Side-chain substitutions in a minibinder directed at CzrA

The target was the HTH-type transcriptional repressor CzrA from Phycisphaerae.

Target sequence: MDYDTAQNVAGVLKALGHPVRLQIVELLEHGEMCVGDVVEKLGIPQSAASQQLGLMKDKQVLQWRREGAKVFYSIKNPNVIKLLHCVHSHSGKKN

Starting binder sequence: DNLSDKEQAEAIIKIFIKRSPKLKKVYEEAKKLSPKDIKKLAKKYAKKADEDDEYMWKAILLIMALEVKEEQ

Structure prediction before any mutation:
Amino acid sequence: MDYDTAQNVAGVLKALGHPVRLQIVELLEHGEMCVGDVVEKLGIPQSAASQQLGLMKDKQVLQWRREGAKVFYSIKNPNVIKLLHCVHSHSGKKN
Amino acid sequence: DNLSDKEQAEAIIKIFIKRSPKLKKVYEEAKKLSPKDIKKLAKKYAKKADEDDEYMWKAILLIMALEVKEEQ
Repeated sequence: MDYDTAQNVAGVLKALGHPVRLQIVELLEHGEMCVGDVVEKLGIPQSAASQQLGLMKDKQVLQWRREGAKVFYSIKNPNVIKLLHCVHSHSGKKN
Repeated sequence: DNLSDKEQAEAIIKIFIKRSPKLKKVYEEAKKLSPKDIKKLAKKYAKKADEDDEYMWKAILLIMALEVKEEQ
């Protein structure tokens, strides 16, 4: 990978350097969620959940889609997020 | 957002070094280096990242360490 790519990956990971954002990412690794699901799972105020989800979308961590009246958030690039969990070199180098 | 870029980077660094003794050693050595030398080493590891994911992790860690040091 070139250095600019490494900087972009580092920037996305840096955006996760927040306790609430880490909790949100851990939830979304199991699938997409609307704001209400995040509120229920984390027990945080809806305004806080909505703010963090919007910030994470703006920072290129998350993406969203609309289905009827609900907005569903998901991880934009799961491979970048897997970096947090696979630091011990159980990489996909094999194959 | 209440956390600075430095504080956000430090939080992720802590996760990396908690999970990897190899990355902890790289971070401790990076703290002894100048920002210029950290950047040079990060570029070196980034070039090798396609050979082994370990180099990718080291490059990413050093980029975050550089940000922490430059904001001191």

All structures and effects described here were predicted by computation, and none was checked by experiment.

The first step, Q8Y+R19H, was predicted to be severely damaging relative to the starting design, which served as the template, the best design so far. Binder Gln8 had rested against target Lys14 and Gly17 and hydrogen-bonded to Arg21, while binder Arg19 had touched target Val87 and bonded to the Leu84 backbone. The variant could not be placed reliably on the target, so neither ring could be singled out as the cause.

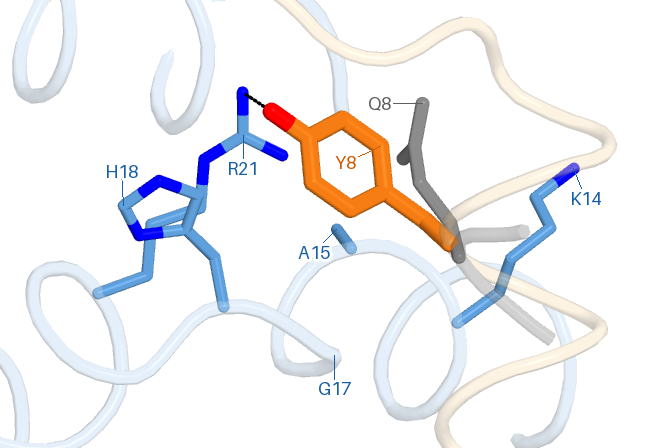
Q8Y near target Lys14, Gly17 and Arg21, with the old side chain gray, the new one orange and target residues blue. Only one of the repeated predictions is pictured each time, with dashes for its possible hydrogen bonds; the discussion ignores those that don't recur across predictions.

Q8L+I15V+A46K was also predicted to be severely damaging, and its binding mode was uncertain. It removed the amide of binder Gln8, shortened the side chain that had met target Leu22, and lengthened binder Ala46, whose backbone had bonded to that of target Met1. So close an approach may leave little room for lysine.

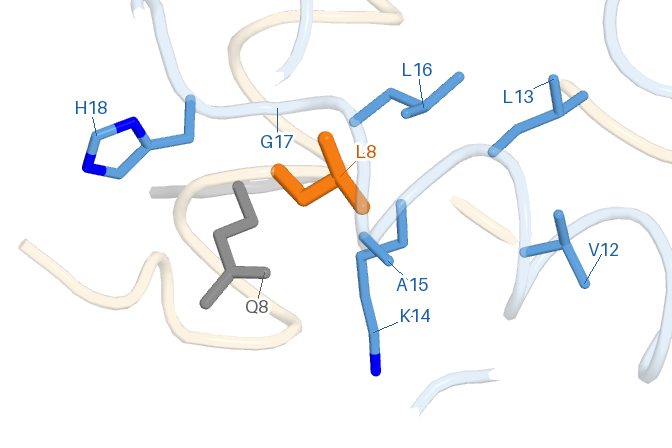
Q8L, laid onto the earlier design's pose, near target Lys14 and Gly17.

For D1Y+A46Y+I63Y, the prediction was again severe damage. Binder Asp1 had formed a salt bridge with target Arg21, and binder Ile63 had nestled among target Tyr3, Ala6, Gln7 and Ala10. The tyrosines removed a charge and added bulk at close contacts, either of which might explain why no dependable complex emerged.

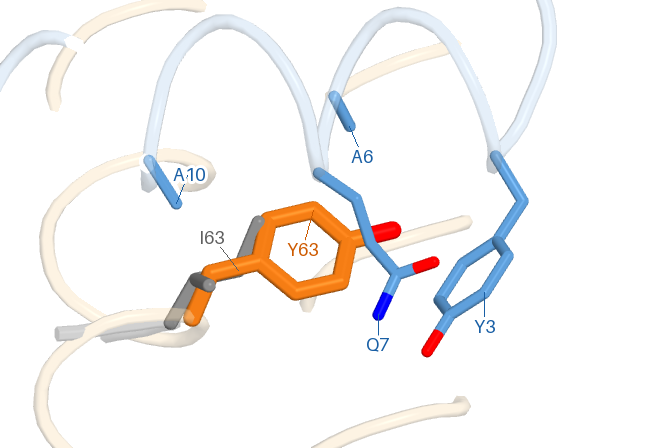
I63Y beside target Tyr3, Ala6, Gln7 and Ala10.

L3A+D53N was predicted to be tolerated, with no real gain, and the template was retained. Binder Ala3 only grazed target His18, which leucine had packed against, and the bridge from binder Asp1 to target Arg21 disappeared. Neither contact therefore seemed essential. Binder position 53 made no lasting contact before or after.

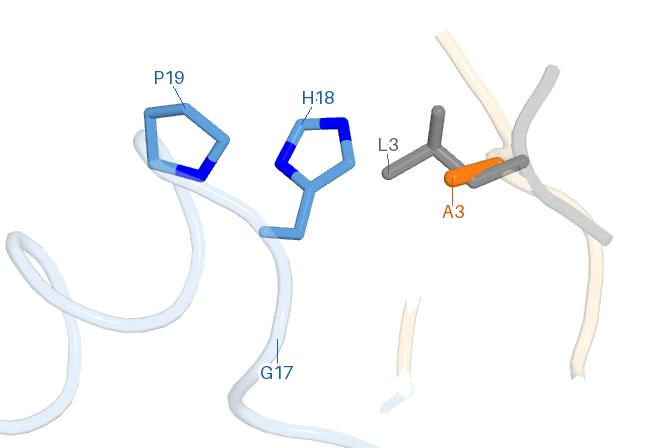
L3A beside target Gly17, His18 and Pro19.

The combination Q8E+A46M+E51R was predicted to be highly damaging. Glutamate at binder position 8 might have been expected to suit target Arg21, but no credible pose was obtained. Because binder Glu51 had made no persistent contact, suspicion fell more on the new charge at 8 or the larger residue at 46.

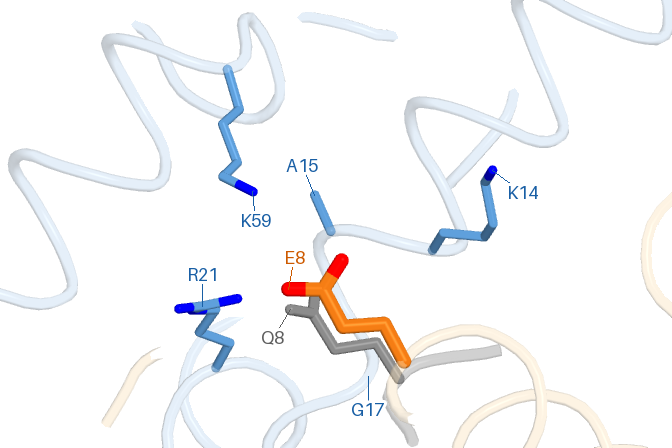
Q8E near target Lys14, Gly17 and Arg21.

E51L+E67N was predicted to be tolerated and left the template unchanged. Binder Asn67 gave up the salt bridge to target Lys14 and hardly reached it, suggesting that this charge pair was dispensable. Binder Leu51 stayed clear of the target, while binder Arg19 gained contact with target His88.

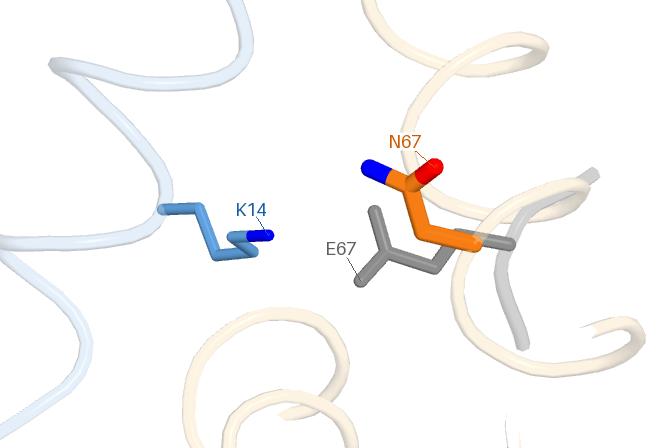
E67N beside target Lys14.

The charge reversals R19E+E67K were predicted to be advantageous, and the variant became the template. Binder Glu19 packed against target Cys86, Val87 and His90 and hydrogen-bonded to the histidine. Binder Asp53 gained a salt bridge to target Lys82, and binder Phe16 shifted from target Val87 to Leu83. These changes plausibly outweighed the loss of the bridge to target Arg21 and the repulsion expected between binder Lys67 and target Lys14.

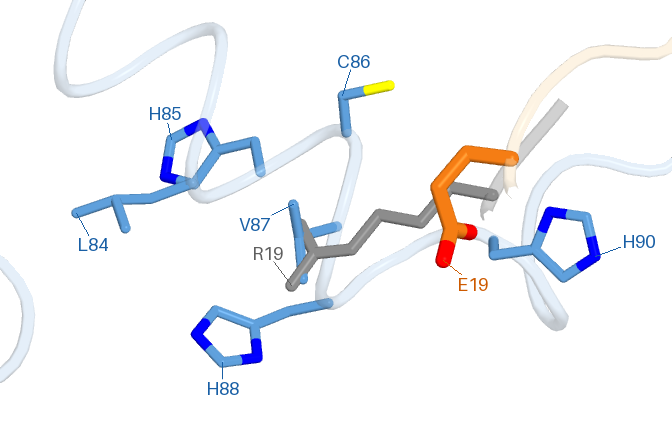
R19E near target Cys86, Val87 and His90.

Q8F+E19F+I63V was predicted to be severely damaging, with no trustworthy placement of the binder. Phenylalanine could not reproduce the side-chain hydrogen bonds of binder Gln8 or Glu19, and valine offered less surface to target Tyr3 and Ala10. The individual contributions could not be separated.

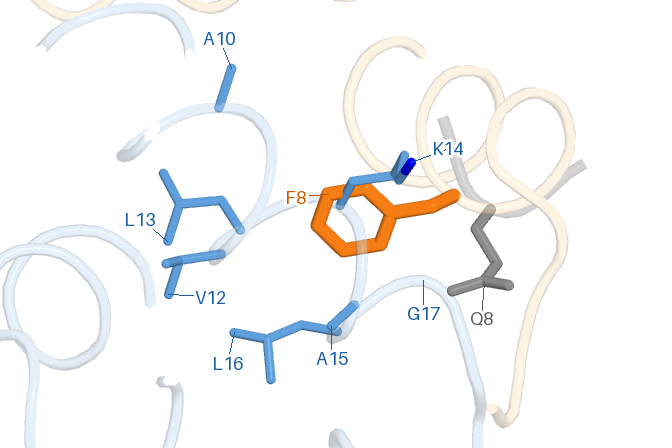
Q8F, laid onto the earlier design's pose, near target Lys14 and Gly17.

L3F+D5E+A11N was predicted to be advantageous and was carried forward. Binder Phe3 covered target Pro19 as well as His18, and the longer Glu5 paired with target Lys59 in addition to Lys14. Binder Asn11 kept alanine's contact with target Gly17 and added a hydrogen bond to its backbone, which is accessible because glycine has no side chain. The bridge from binder Asp1 to target Arg21 also returned. Each substitution extended an existing contact, so the benefit may have been shared.

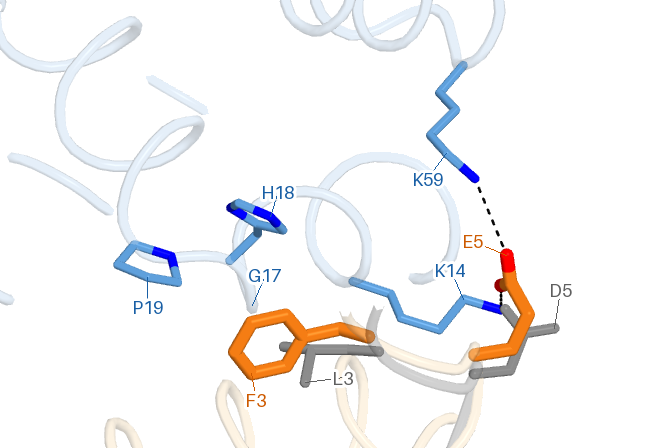
L3F and D5E with target His18, Pro19, Lys14 and Lys59.

The prediction for M64L+K67E was likewise advantageous, and both substitutions entered the template. Binder Glu67 replaced a like-charge encounter with a salt bridge to target Lys14, the most evident explanation. Binder Leu64 retained methionine's contacts with target Ala10 and Lys14 but not Leu13. Meanwhile, binder Asp1 exchanged its bridge to target Arg21 for a backbone hydrogen bond with His18.

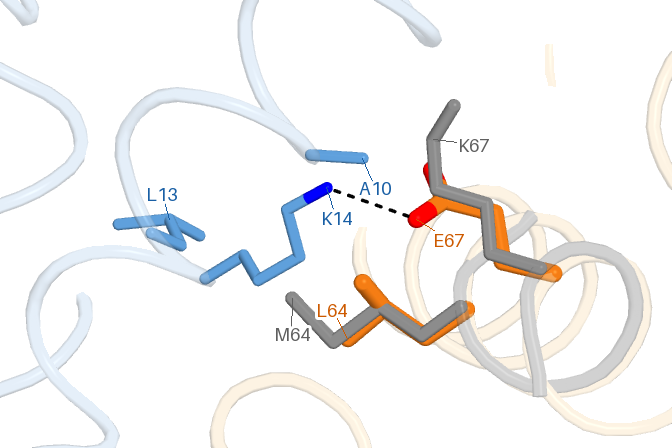
M64L and K67E with target Ala10, Leu13 and Lys14.

F3R+E5S+A46K was predicted to be very damaging, and the complex could no longer be modelled with confidence. The binder lost the aromatic ring that had covered target His18 and Pro19 and the carboxylate that had engaged target Lys14 and Lys59. Lysine at binder position 46 may also have crowded the target's amino terminus.

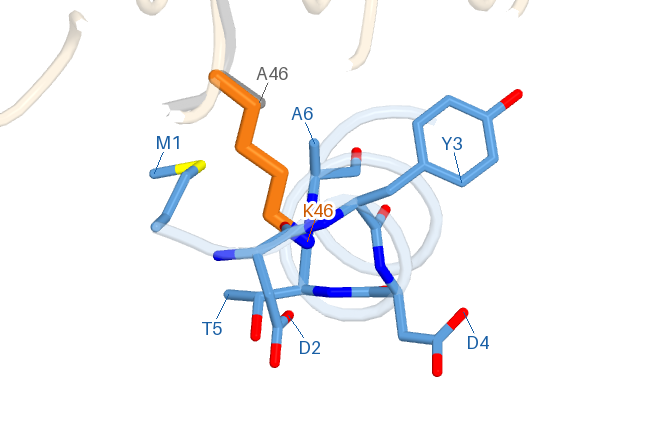
A46K, laid onto the earlier design's pose, near target Met1 to Ala6.

Severe damage was predicted for A9K+F16Q+I63M, which lacked a reliable pose. Binder Ala9 had touched target Lys14, so lysine there risked both crowding and repulsion. Glutamine replaced the hydrophobic ring of binder Phe16, which had lain against target Leu83, and methionine altered the shape presented to target Tyr3 and Ala10.

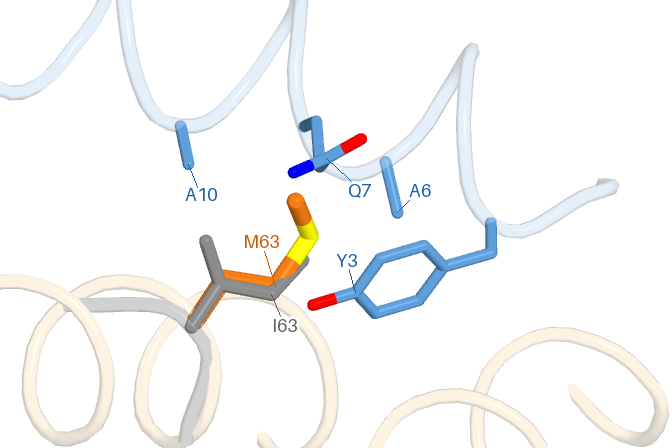
I63M, laid onto the earlier design's pose, beside target Tyr3, Ala6, Gln7 and Ala10.

N11W+K39T+D53Y was predicted to be strongly damaging. The binder still docked, with Trp11 reaching target Pro19 but losing the hydrogen bond to Gly17. Binder Tyr53 traded the salt bridge with target Lys82 for a hydrogen bond to Asn79, and binder Thr39 still met target Tyr3. The lost bond to Gly17 may have mattered, but the contacts did not explain so large a decline.

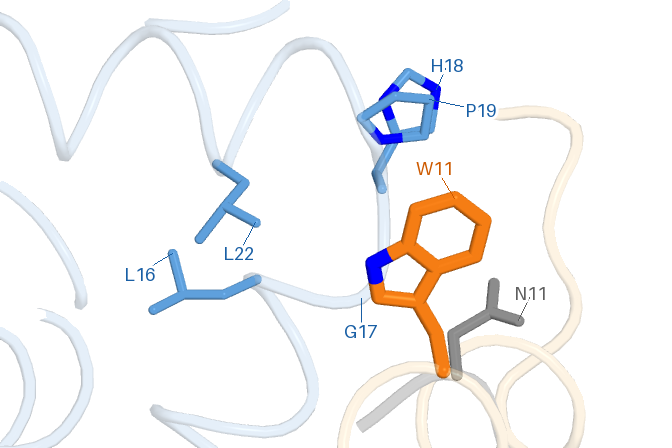
N11W near target Gly17, His18 and Pro19.

E19R+D53M+W57H was predicted to be advantageous and supplied the next template. Binder Arg19 lay against target Val87 and His88, relinquishing His90, while binder Met53 left target Lys82 for the nonpolar Leu83. Binder Trp57 had touched target Leu13, Lys82 and Leu83, whereas the smaller histidine hydrogen-bonded to the Leu83 backbone and met Val87. Binder Ile15 and Phe16 both gained contact with target Leu84, and Phe16 moved off Leu83 and back onto Val87. A better fit to this hydrophobic patch was a plausible cause, although no substitution was isolated.

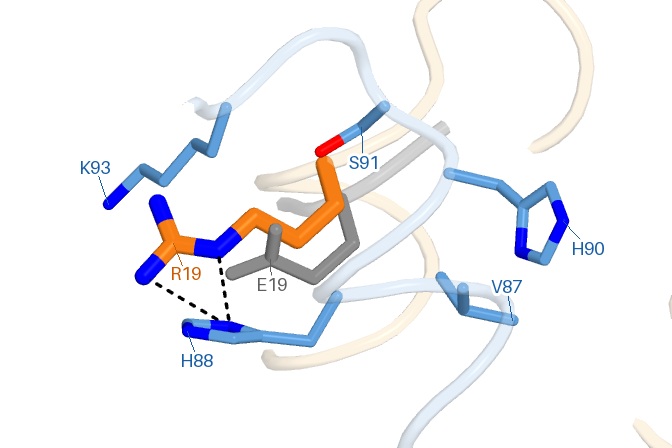
E19R near target Val87, His88 and His90.

Q8M+K22I was predicted to be tolerated but was not adopted. Binder Met8 preserved the packing against target Lys14 and Gly17 without bonding to Arg21, implying that a flexible, unbranched side chain sufficed in this template. Binder position 22 had no stable contact with the target.

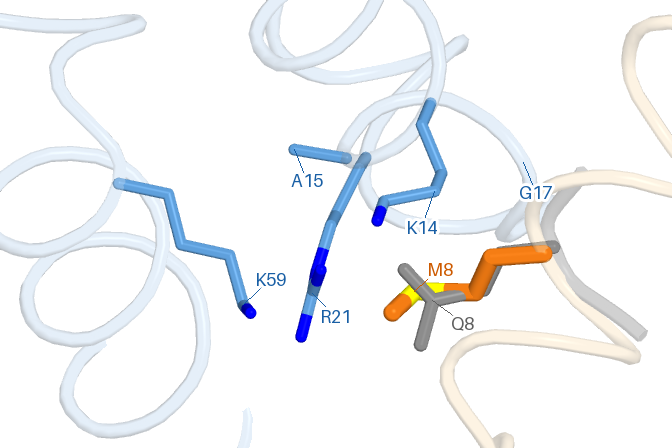
Q8M near target Lys14, Gly17 and Arg21.

Q8M+K14A was similarly predicted to be tolerated, and the template stood. The binder's own Lys14 had made no lasting target contact, nor did alanine. Binder Met8 again lay against target Lys14 and Gly17, supporting the view that the bond to Arg21 was optional.

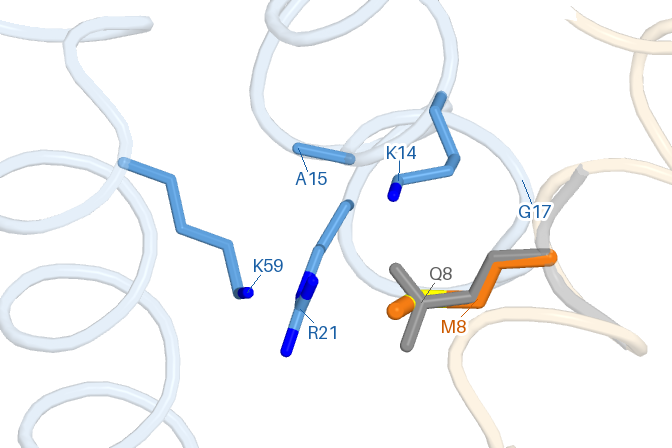
Q8M with target Lys14, Ala15, Gly17 and Arg21.

A46W+H57L was predicted to be damaging. Binder Trp46 packed against target Met1, Thr5 and Ala6 and bonded to the Met1 and Asp2 backbone, but binder Ala49 and Asp50 lost their hold on Met1. Binder Leu57 touched target Leu83, Val87 and His90 without histidine's hydrogen bond, and binder Ile15 left target Leu84. The added hydrophobic surface apparently did not compensate for the interactions lost.

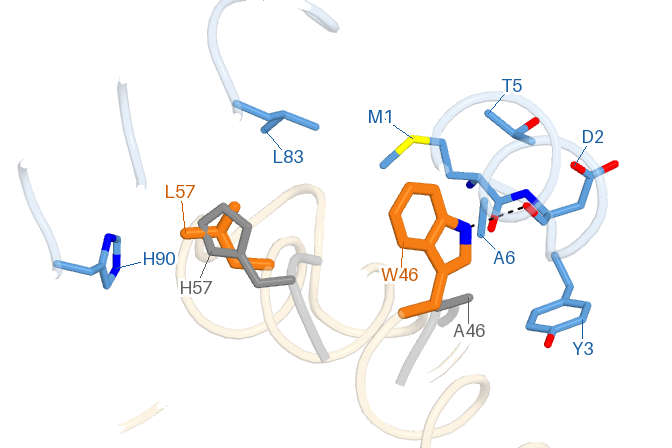
A46W and H57L near target Met1, Thr5, Ala6, Leu83 and His90.

The set Q8M+K22I+Y55N was predicted to be tolerated, without displacing the template. Binder Met8 behaved as before, and neither tyrosine nor asparagine at binder position 55 engaged the target steadily, consistent with the lack of any added effect.

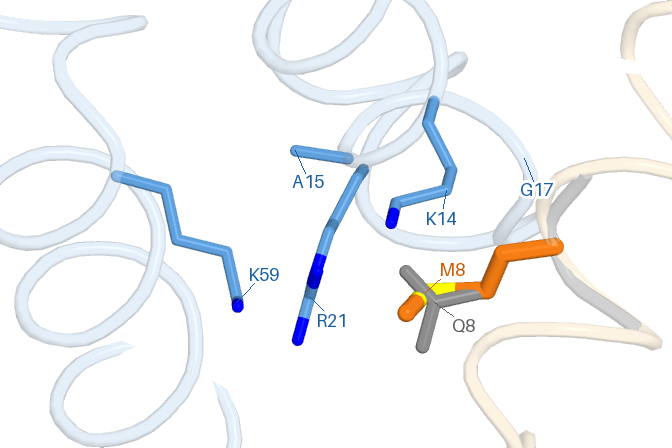
Q8M beside target Lys14, Gly17, Arg21 and Lys59.

D1S+I17V was predicted to be tolerated, with essentially no change, and was not retained. Binder Ser1 only brushed target His18, to which aspartate had made a backbone hydrogen bond, and binder position 17 remained outside the interface. The binder's first residue thus appeared to contribute little.

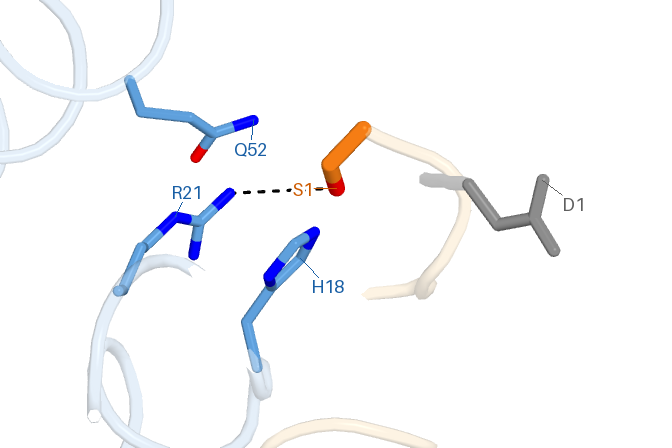
D1S, with the old binder laid onto the new pose, near target His18, Arg21 and Gln52.

The best design overall was the template established by E19R+D53M+W57H. It was predicted to be far better than the starting design, and its interface was modelled with confidence. Because positions 19 and 67 had reverted, its net substitutions were L3F+D5E+A11N+D53M+W57H+M64L.

Final binder sequence: DNFSEKEQAENIIKIFIKRSPKLKKVYEEAKKLSPKDIKKLAKKYAKKADEDMEYMHKAILLILALEVKEEQ

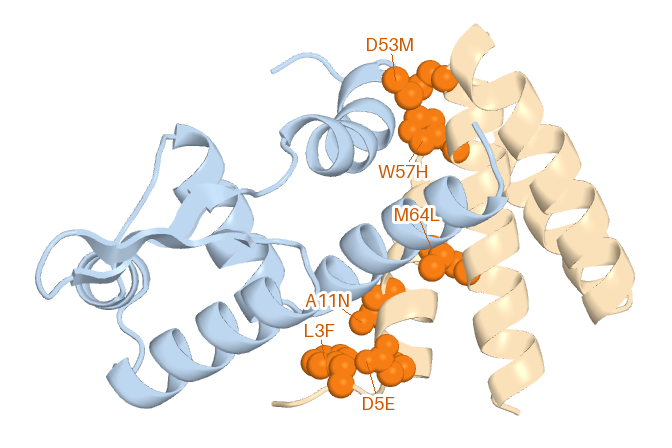
The final complex, with the target pale blue, the binder pale orange and side chains that differ from the start as orange spheres.

Taken together, the predictions favored a nonpolar core on the binder's first and fourth helices. Binder Ile12, Ile60, Ile63 and Leu64 covered the target surface running from Tyr3 to Gly17, while binder Ile15, Phe16, Met53 and Met56 covered target Leu83, Leu84 and Val87, with binder Arg19 alongside. Around this core, the favored binder residues were an aromatic at 3 over target His18 and Pro19, glutamates at 5 and 67 facing target Lys14, and modestly sized hydrogen-bond donors at 11 and 57 directed at the target backbone. Binder position 8 accepted glutamine or methionine, whereas 1, 14, 17, 22, 51 and 55 allowed substitution with little effect.

The predictions argued against enlarging binder Ala46 beside target Met1, replacing binder Ile63, or placing an aromatic residue, leucine or glutamate at position 8. Positive charge facing target Lys14 also seemed best avoided, although one improved design carried it. These cautions all came from combined substitutions, so they identified recurring or plausible liabilities without establishing the cost of any one.